Client: The target is bis(5'-nucleosyl)-tetraphosphatase [asymmetrical].

Target sequence: MAVRACGLIVFRLLANCVPPKDNIEYLLLQTSYGKHHWTPPKGHVDPGEDDLTTALRETQEEAGLTAEHLRVIDGFVQQLRYEVQGKPKEVLYWLAELRDPETELTLSDEHQDYRWARLEDACSLAQYKDMQDTLRAAHQYLETWKHKQ

Starting minibinder: MDIREYDEYEEPFSLLRKIVKYWKRKGGVTRKELEEAKEEIKKFIYKNYGIELAKEIEKEVFEMLEKVIRKYGGFKFQ

Here is the predicted structure of the unmutated complex.
Amino acid sequence: MAVRACGLIVFRLLANCVPPKDNIEYLLLQTSYGKHHWTPPKGHVDPGEDDLTTALRETQEEAGLTAEHLRVIDGFVQQLRYEVQGKPKEVLYWLAELRDPETELTLSDEHQDYRWARLEDACSLAQYKDMQDTLRAAHQYLETWKHKQ
Amino acid sequence: MDIREYDEYEEPFSLLRKIVKYWKRKGGVTRKELEEAKEEIKKFIYKNYGIELAKEIEKEVFEMLEKVIRKYGGFKFQ
């Protein structure tokens, strides 16, 4: 049975961007261990916990962002499946806006750095193709969502 | 679409975080509890990873555990 993790692709909207239409930045955290990979906040589902609750809890634990800081965006969830040491792993990502773009993060010991990055830089940091595809899907969704707001 | 063999291993660090969270809730940790947790973590690592990677993970996890214990002033509870 695959190990399941849940996370949030957290984004913020910048004011006064150049160009104005390129105003979305994504949060990536860098692990303090291993190869120091960059991913959105994520972590394992606890017994009896639903997936979105897990994503919010892990975001608070890893980045110090509470549910009050965030707006979960309806209609977006993406699944990644991969293997670690031959064992299947699954990650589900929801999408959430940081309401105040200047909110400071508080990292746990499991992460040593964080970045707010526009799409192409976020994809470069993320490295793995399926995480890059997920970020691009989120971006495409947000372009439509942004115009409806 | 490219094959997705990842070289990340967050699970031992998640286990450590849960154990430390438990110690915080109950107000401390004894030396016996600390040694038992180390053994539990080591067993988890060697059960789930190949021997060469397990050795690397064990080193990193126990280095993090040492840092966490320093934040709480060592074994101040027993």
């Amino acid at each position: 049975m695959a190990v399941r993790a849940c996370g949030l692709i957290v984004f913020r909207l910048l004011a006064n961007c150049v160009p104005p239409k390129d105003n979305i930045e994504y949060l990536l955290l860098q692990t303090s261990y291993g190869k120091h990979h960059w991913t959105p906040p994520k972590g394992h589902v606890d017994p009896g916990e639903d997936d979105l609750t897990t994503a919010l809890r892990e975001t608070q634990e890893e980045a110090g962002l509470t549910a009050e800081h965030l707006r979960v965006i309806d209609g977006f969830v993406q699944q990644l499946r991969y293997e670690v040491q031959g064992k299947p792993k699954e990650v589900l990502y929801w999408l959430a806006e940081l309401r105040d773009p200047e909110t400071e993060l508080t990292l746990s010991d499991e992460h040593q750095d964080y970045r707010w990055a526009r799409l192409e830089d976020a994809c470069s940091l993320a490295q793995y193709k399926d995480m890059q595809d997920t970020l691009r899907a989120a971006h495409q969704y947000l372009e439509t969502w942004k115009h409806k707001q | 679409m490219d094959i997705r063999e990842y070289d990340e291993y967050e699970e031992p660090f998640s286990l450590l975080r849960k154990i430390v969270k438990y110690w915080k809730r109950k107000g401390g940790v004894t030396r016996k509890e600390l040694e038992e947790a180390k053994e539990e973590i080591k067993k988890f690592i060697y059960k789930n990873y190949g021997i060469e990677l397990a050795k690397e993970i064990e080193k990193e996890v126990f280095e993090m555990l040492e840092k966490v214990i320093r934040k709480y002033g060592g074994f101040k509870f027993q």

Consultant: Every structure and change in binding here is a computed prediction, not a measurement.

Client: What does R17N+L53D+E60P do to the starting design, our first template?

Consultant: It is much less likely to bind, by the model. R17 forms salt bridges with the target's acidic E58, E61, E62 and E110, whereas neutral asparagine reaches only E110. D53 and P60 give up contacts with target Q85 and G34, and proline may also strain the binder's third helix.

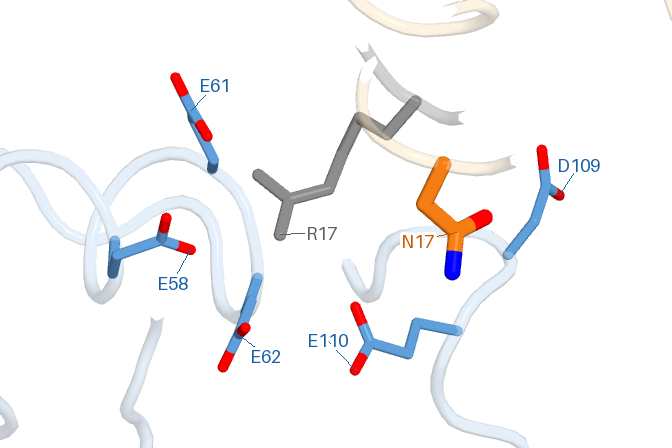
R17N near target E58, E61, E62 and E110, with the old side chain gray, the new orange and target residues blue. Each close-up shows one of several predicted models, with close polar atoms joined by dashes; the text counts only contacts that most of the models share.

Client: What about F13I+G50A?

Consultant: The predicted chance of binding falls sharply. In the first helix, I13 still lies against target Y33, though without an aromatic ring. A50 loses the loop's backbone hydrogen bond to target Q85, perhaps because that turn needs glycine's flexibility.

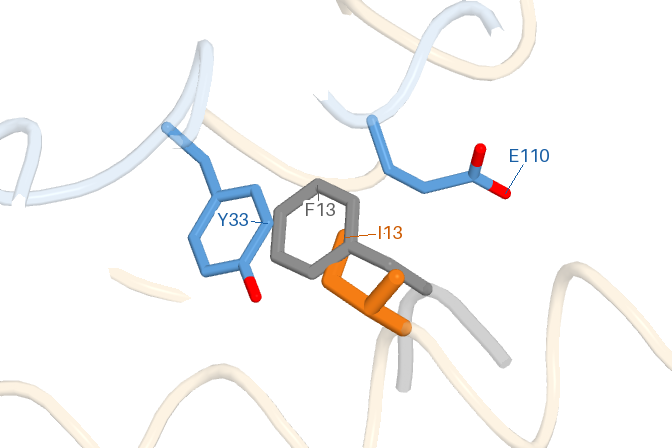
F13I with target Y33 and E110.

Client: And R4N+E8P+L53F?

Consultant: The model finds binding less likely. R4, in the N-terminal loop, rests on target Y82, pairs backbones with target E83 and bridges to target D130; asparagine keeps none of this. P8 drops a salt bridge to target K42, and F53 only grazes target Q85.

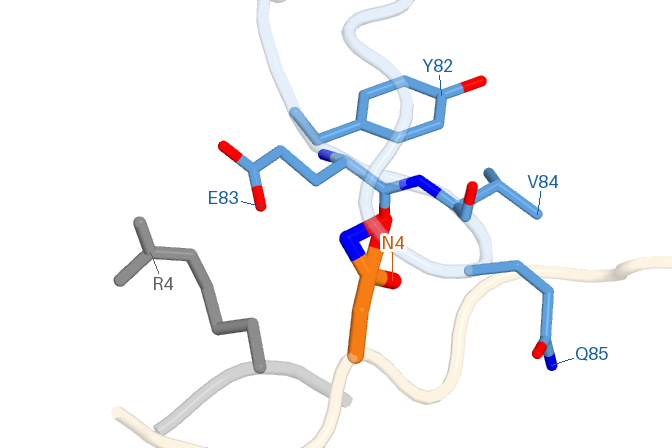
R4N near target Y82, E83 and Q85, with the old binder laid onto the new pose.

Client: How does Y6A+E10D+E11P fare?

Consultant: It is far less likely to bind, by the model. A6 trades the tyrosine's contacts with target Y82, E83, Y128 and D130 for target H37. D10 keeps the salt bridges to target K42 and K89. P11 loses its hydrogen bond to target H44 and its bridge to target K89, and may distort the first helix.

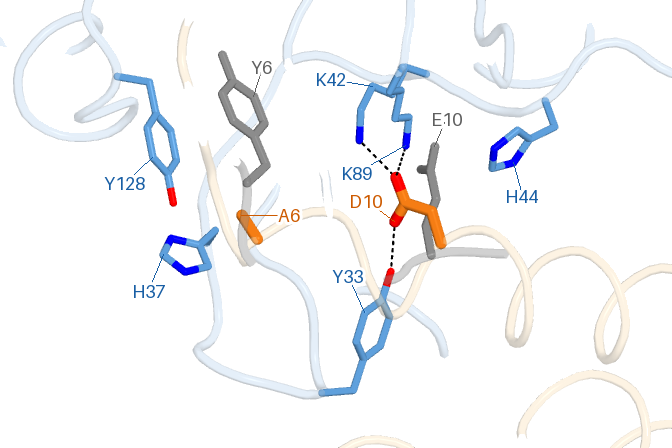
Y6A and E10D near target H37, K42, K89 and Y128, with the old binder laid onto the new pose.

Client: What happens with E5M+K18A+M64S?

Consultant: Binding becomes less likely in the prediction. M5 exchanges contacts with target E83 and Q85 for a backbone hydrogen bond to target Y128. A18 cannot bridge to target D46, and small S64 no longer reaches target D109 and E110.

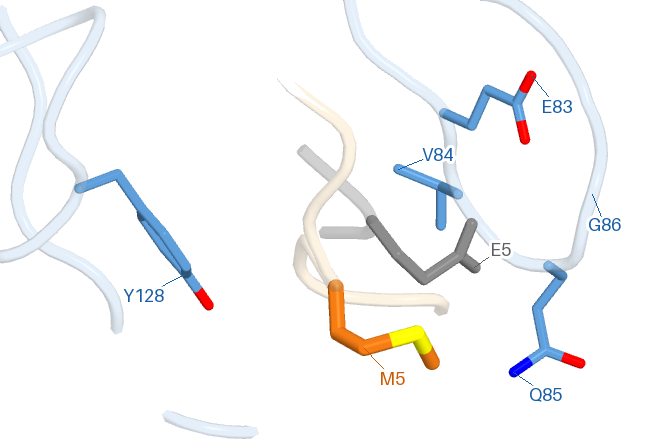
E5M with target E83, Q85 and Y128.

Client: And D2L+F13M+K18T?

Consultant: The model rates it about as likely to bind, so the template stays. L2 gains backbone pairing with target E83 and touches target D130, while M13 still covers target Y33. T18 loses the bridge to target D46, but binder K21 picks it up, which may compensate.

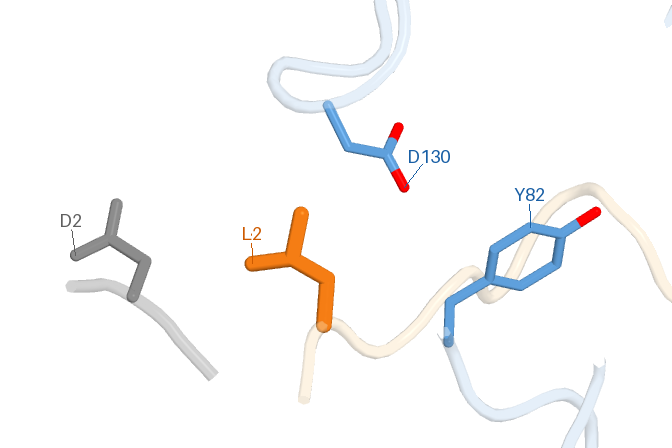
D2L near target Y82 and D130, with the old binder laid onto the new pose.

Client: What does K47G+L53A do?

Consultant: The predicted chance of binding is essentially unchanged, and neither mutation is kept. Position 47 only brushes target K87 either way. A53 gives up most of the leucine's contact with target Q85, suggesting that this packing matters little.

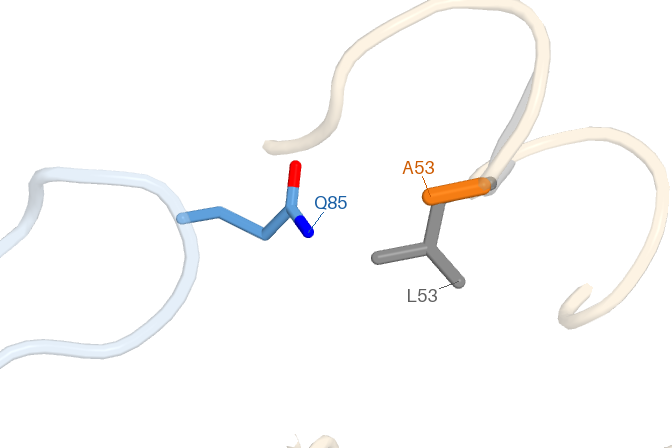
L53A with target Q85.

Client: What about E5D+F13N+K18N?

Consultant: Binding is much less likely, by the model, which cannot place this variant reliably. In the template, these positions meet target E83 and Q85, Y33, and D46, respectively. Polar asparagine may be a poor partner for the ring of target Y33, but that is only an inference.

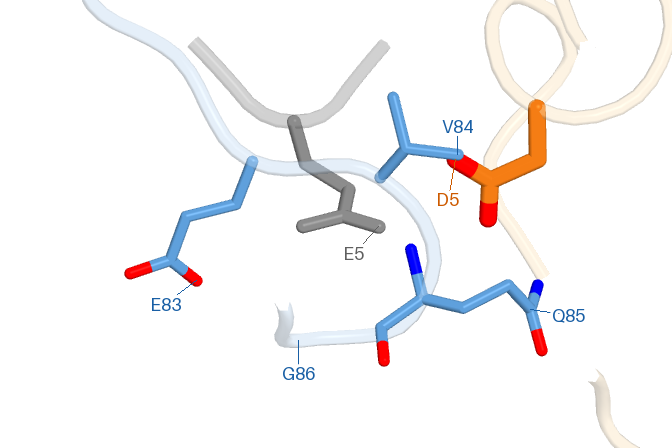
E5D near target E83 and Q85, with the variant laid onto the template's pose.

Client: And E5V+Y9S+R17N?

Consultant: The model makes it far less likely to bind. The binder shifts, V5 only skims target Q85, and S9 loses most of the tyrosine's packing against target Y33 and G34. N17 again forfeits the salt bridges to the target's glutamates.

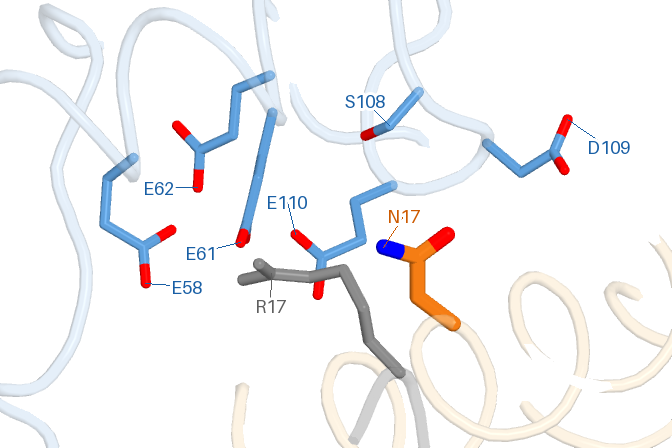
R17N with target E58, E61, E62 and E110.

Client: How does E10D+S14Y fare?

Consultant: It is more likely to bind, by the model, and becomes the template. Serine hardly reached target H44, while Y14 lies against it and hydrogen-bonds to target D46, a plausible fit for a ring tipped with a hydroxyl. D10 leaves target H44 but keeps its bridges to target K42 and K89 and adds a hydrogen bond to target Y33. The pair shares the credit.

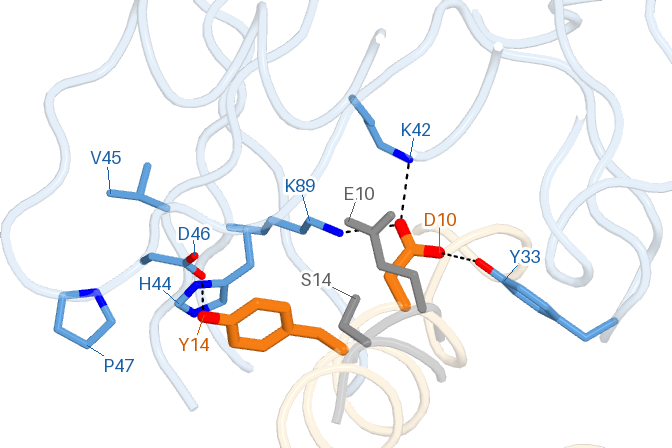
E10D and S14Y with target Y33, K42, H44, D46 and K89.

Client: What happens with M1F+Y6M+N48V?

Consultant: The predicted likelihood of binding drops steeply. F1 moves from target E83 to R81 and Y82, while M6 keeps the contacts that tyrosine now makes with target H37, T39 and Y128. V48 loses a hydrogen bond to target K87, and binder Y14 loses its bond to target D46. These changes don't clearly explain so large a drop.

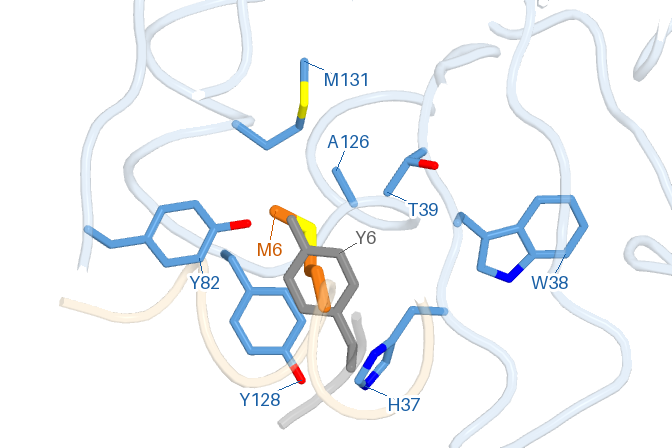
Y6M with target H37, T39 and Y128.

Client: And D2E+I3T+Y6A?

Consultant: Binding is more likely in the model, so this is the new template. E2 and T3 behave much like their predecessors near target E83. A6 loses target T39 but stays against target H37 and Y128, adding a backbone hydrogen bond to Y128, perhaps because a small side chain lets the loop approach. Y6A also appeared in the unfavorable fourth round, so context evidently matters.

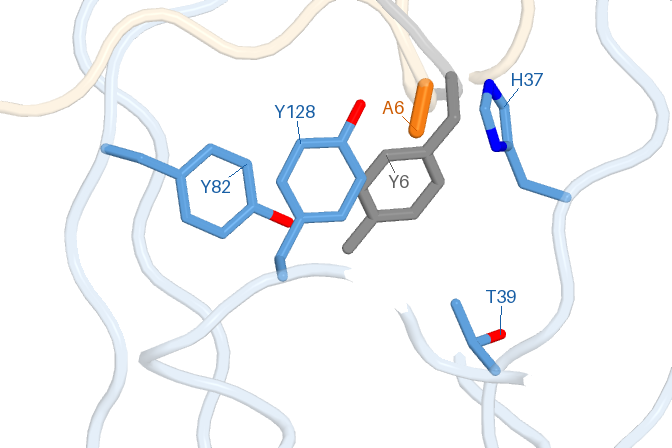
Y6A with target H37, T39 and Y128.

Client: What about E8D+A37G+V68I?

Consultant: That is less likely to bind, by the model. Shorter D8 loses the packing on target V84 and Q85 and the hydrogen bond to Q85, and binder A6 slips off target H37 and Y128. Positions 37 and 68 make little or no target contact, though glycine may loosen the second helix.

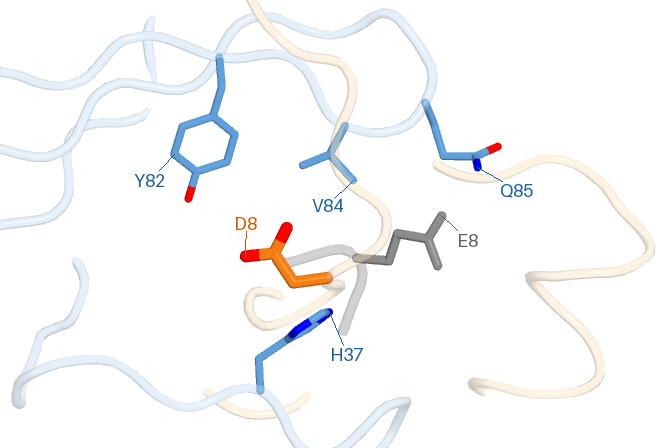
E8D with target H37, Y82, V84 and Q85.

Client: What does E2K+D7E+E56K do?

Consultant: It raises the predicted chance of binding, and all three mutations join the template. Longer E7 bridges to both target K42 and K89, where aspartate reached only K89, and keeps its hydrogen bond to target Y82. K2 retains the backbone pairing with target E83 while removing a negative charge near target D130. Position 56 has no stable target contact either way.

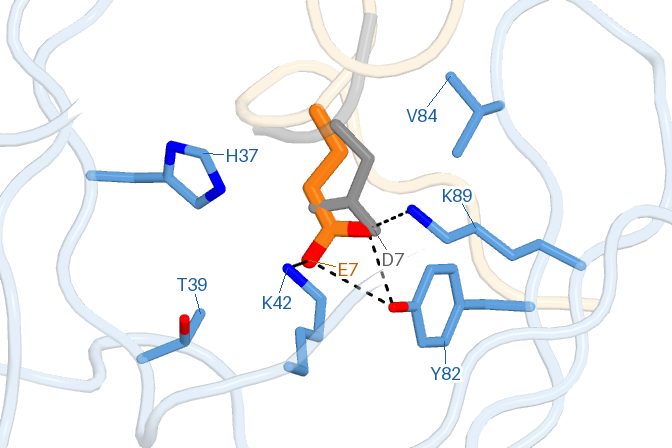
D7E with target H37, K42, Y82 and K89.

Client: And Y9Q+Y49F+E60Y?

Consultant: The model finds binding far less likely and gives no dependable placement. In the template, Y9 covers target Y33 and G34, Y49 meets target Q85, and E60 hydrogen-bonds to target G34's backbone. Both replacements of Y9 have accompanied large losses, so its ring may matter.

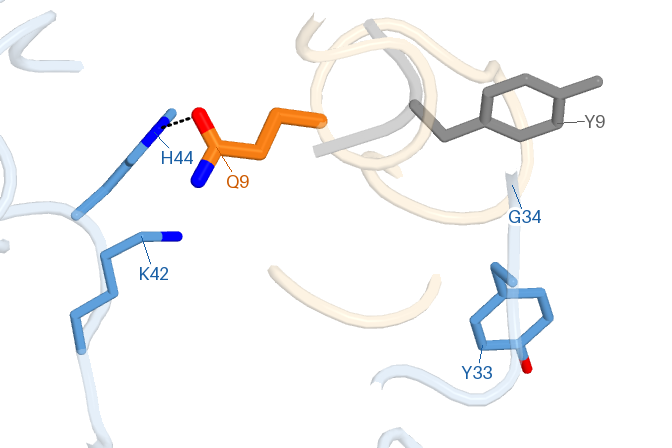
Y9Q with target Y33, G34, K42 and H44.

Client: How does A6I+R17E+K71E fare?

Consultant: It is much less likely to bind, by the model. The charge reversals replace salt bridges with likely repulsion: E17 faces target E58, E61 and E110, and E71 faces target D109. Branched I6 leaves target H37 and Y128, and binder E7 loses target K42 and Y82.

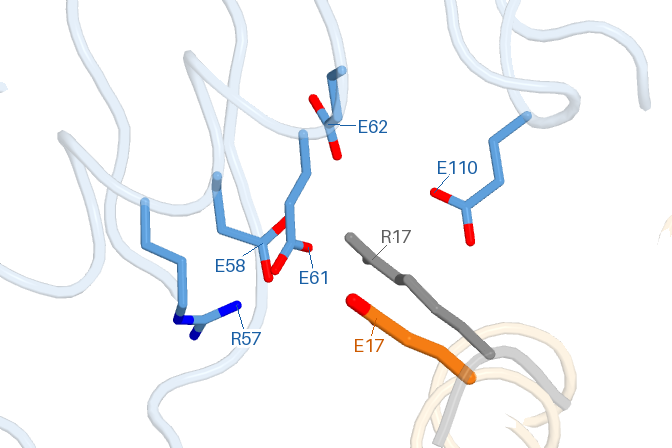
R17E with target R57, E58, E61 and E110.

Client: What about R4Y+E7D+R17K?

Consultant: Predicted binding becomes less likely. Y4 keeps the packing and backbone pairing but turns the salt bridge with target D130 into a hydrogen bond. D7 no longer reaches target K42, and K17 holds target E58 and E61 but misses E110. Each change costs a salt bridge, which may explain the decline.

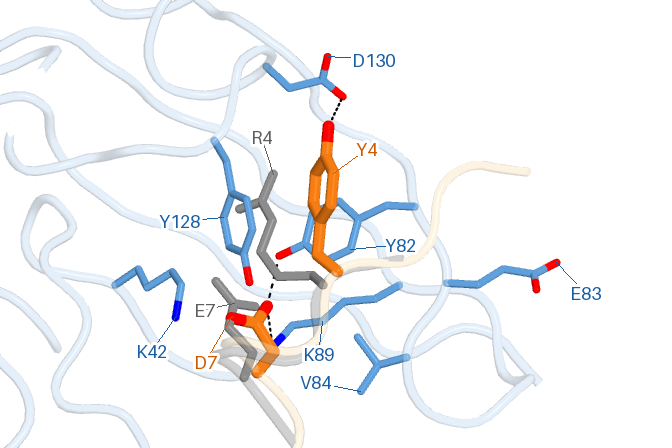
R4Y and E7D with target K42, Y82, K89, Y128 and D130.

Client: And M1F+A6E+F13W?

Consultant: By the model, it is far less likely to bind. Yet F1 still touches target E83, E6 still meets target H37 and Y128, and W13 remains on target Y33. All three are bulkier, but the contacts don't explain the loss.

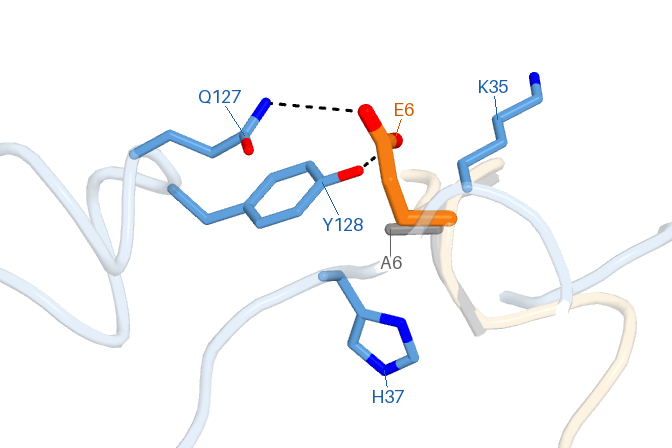
A6E with target K35, H37 and Y128.

Client: What happens with E11V+R17I+N48D?

Consultant: The model rates it less likely to bind. V11 loses the hydrogen bond to target H44, and I17 leans on target E110 without any salt bridges. D48 upgrades its hydrogen bond with target K87 to a salt bridge, apparently too little to compensate.

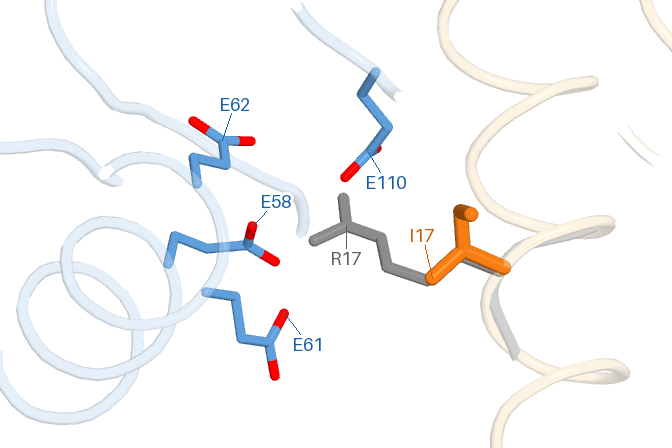
R17I with target E58, E61, E62 and E110.

Client: Which design comes out best?

Consultant: The template from round fourteen, which is much more likely to bind than the start, by the model, and has a confidently predicted interface. It carries D2K+I3T+Y6A+D7E+E10D+S14Y+E56K.

Final sequence: MKTREAEEYDEPFYLLRKIVKYWKRKGGVTRKELEEAKEEIKKFIYKNYGIELAKKIEKEVFEMLEKVIRKYGGFKFQ

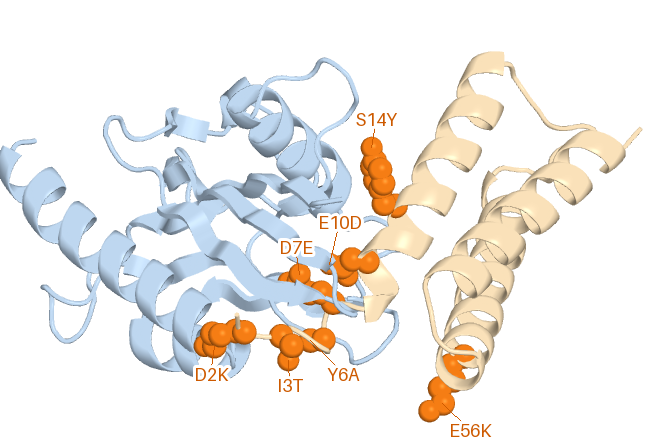
The final complex, with the target pale blue, the binder pale orange and side chains that differ from the start as orange spheres.

Client: What does this target want from a binder?

Consultant: The predictions favor an interface carried by the N-terminal loop and first helix, though mutations always came in groups, so each preference is an inference. Charges should complement the target: R4 for target D130, E7 and D10 for target K42 and K89, K71 for target D109, and especially R17 for target E58, E61 and E110. Every variant replacing that arginine fares worse, even with lysine.

The model also favors backbone pairing from positions 2 and 4 to target E83, a small alanine at 6 beside target H37 and Y128, and glutamates at 8 and 11 to reach target Q85 and H44. Y9 and F13 cover target Y33, with methionine apparently tolerated at 13, while Y14 spans target H44 and D46. Positions 47 and 53 seem to need little bulk. The predictions argue against acidic residues facing the target's acidic patch, shorter side chains at 7 and 8, larger ones at 6 in the final loop, and prolines in the contacting helices.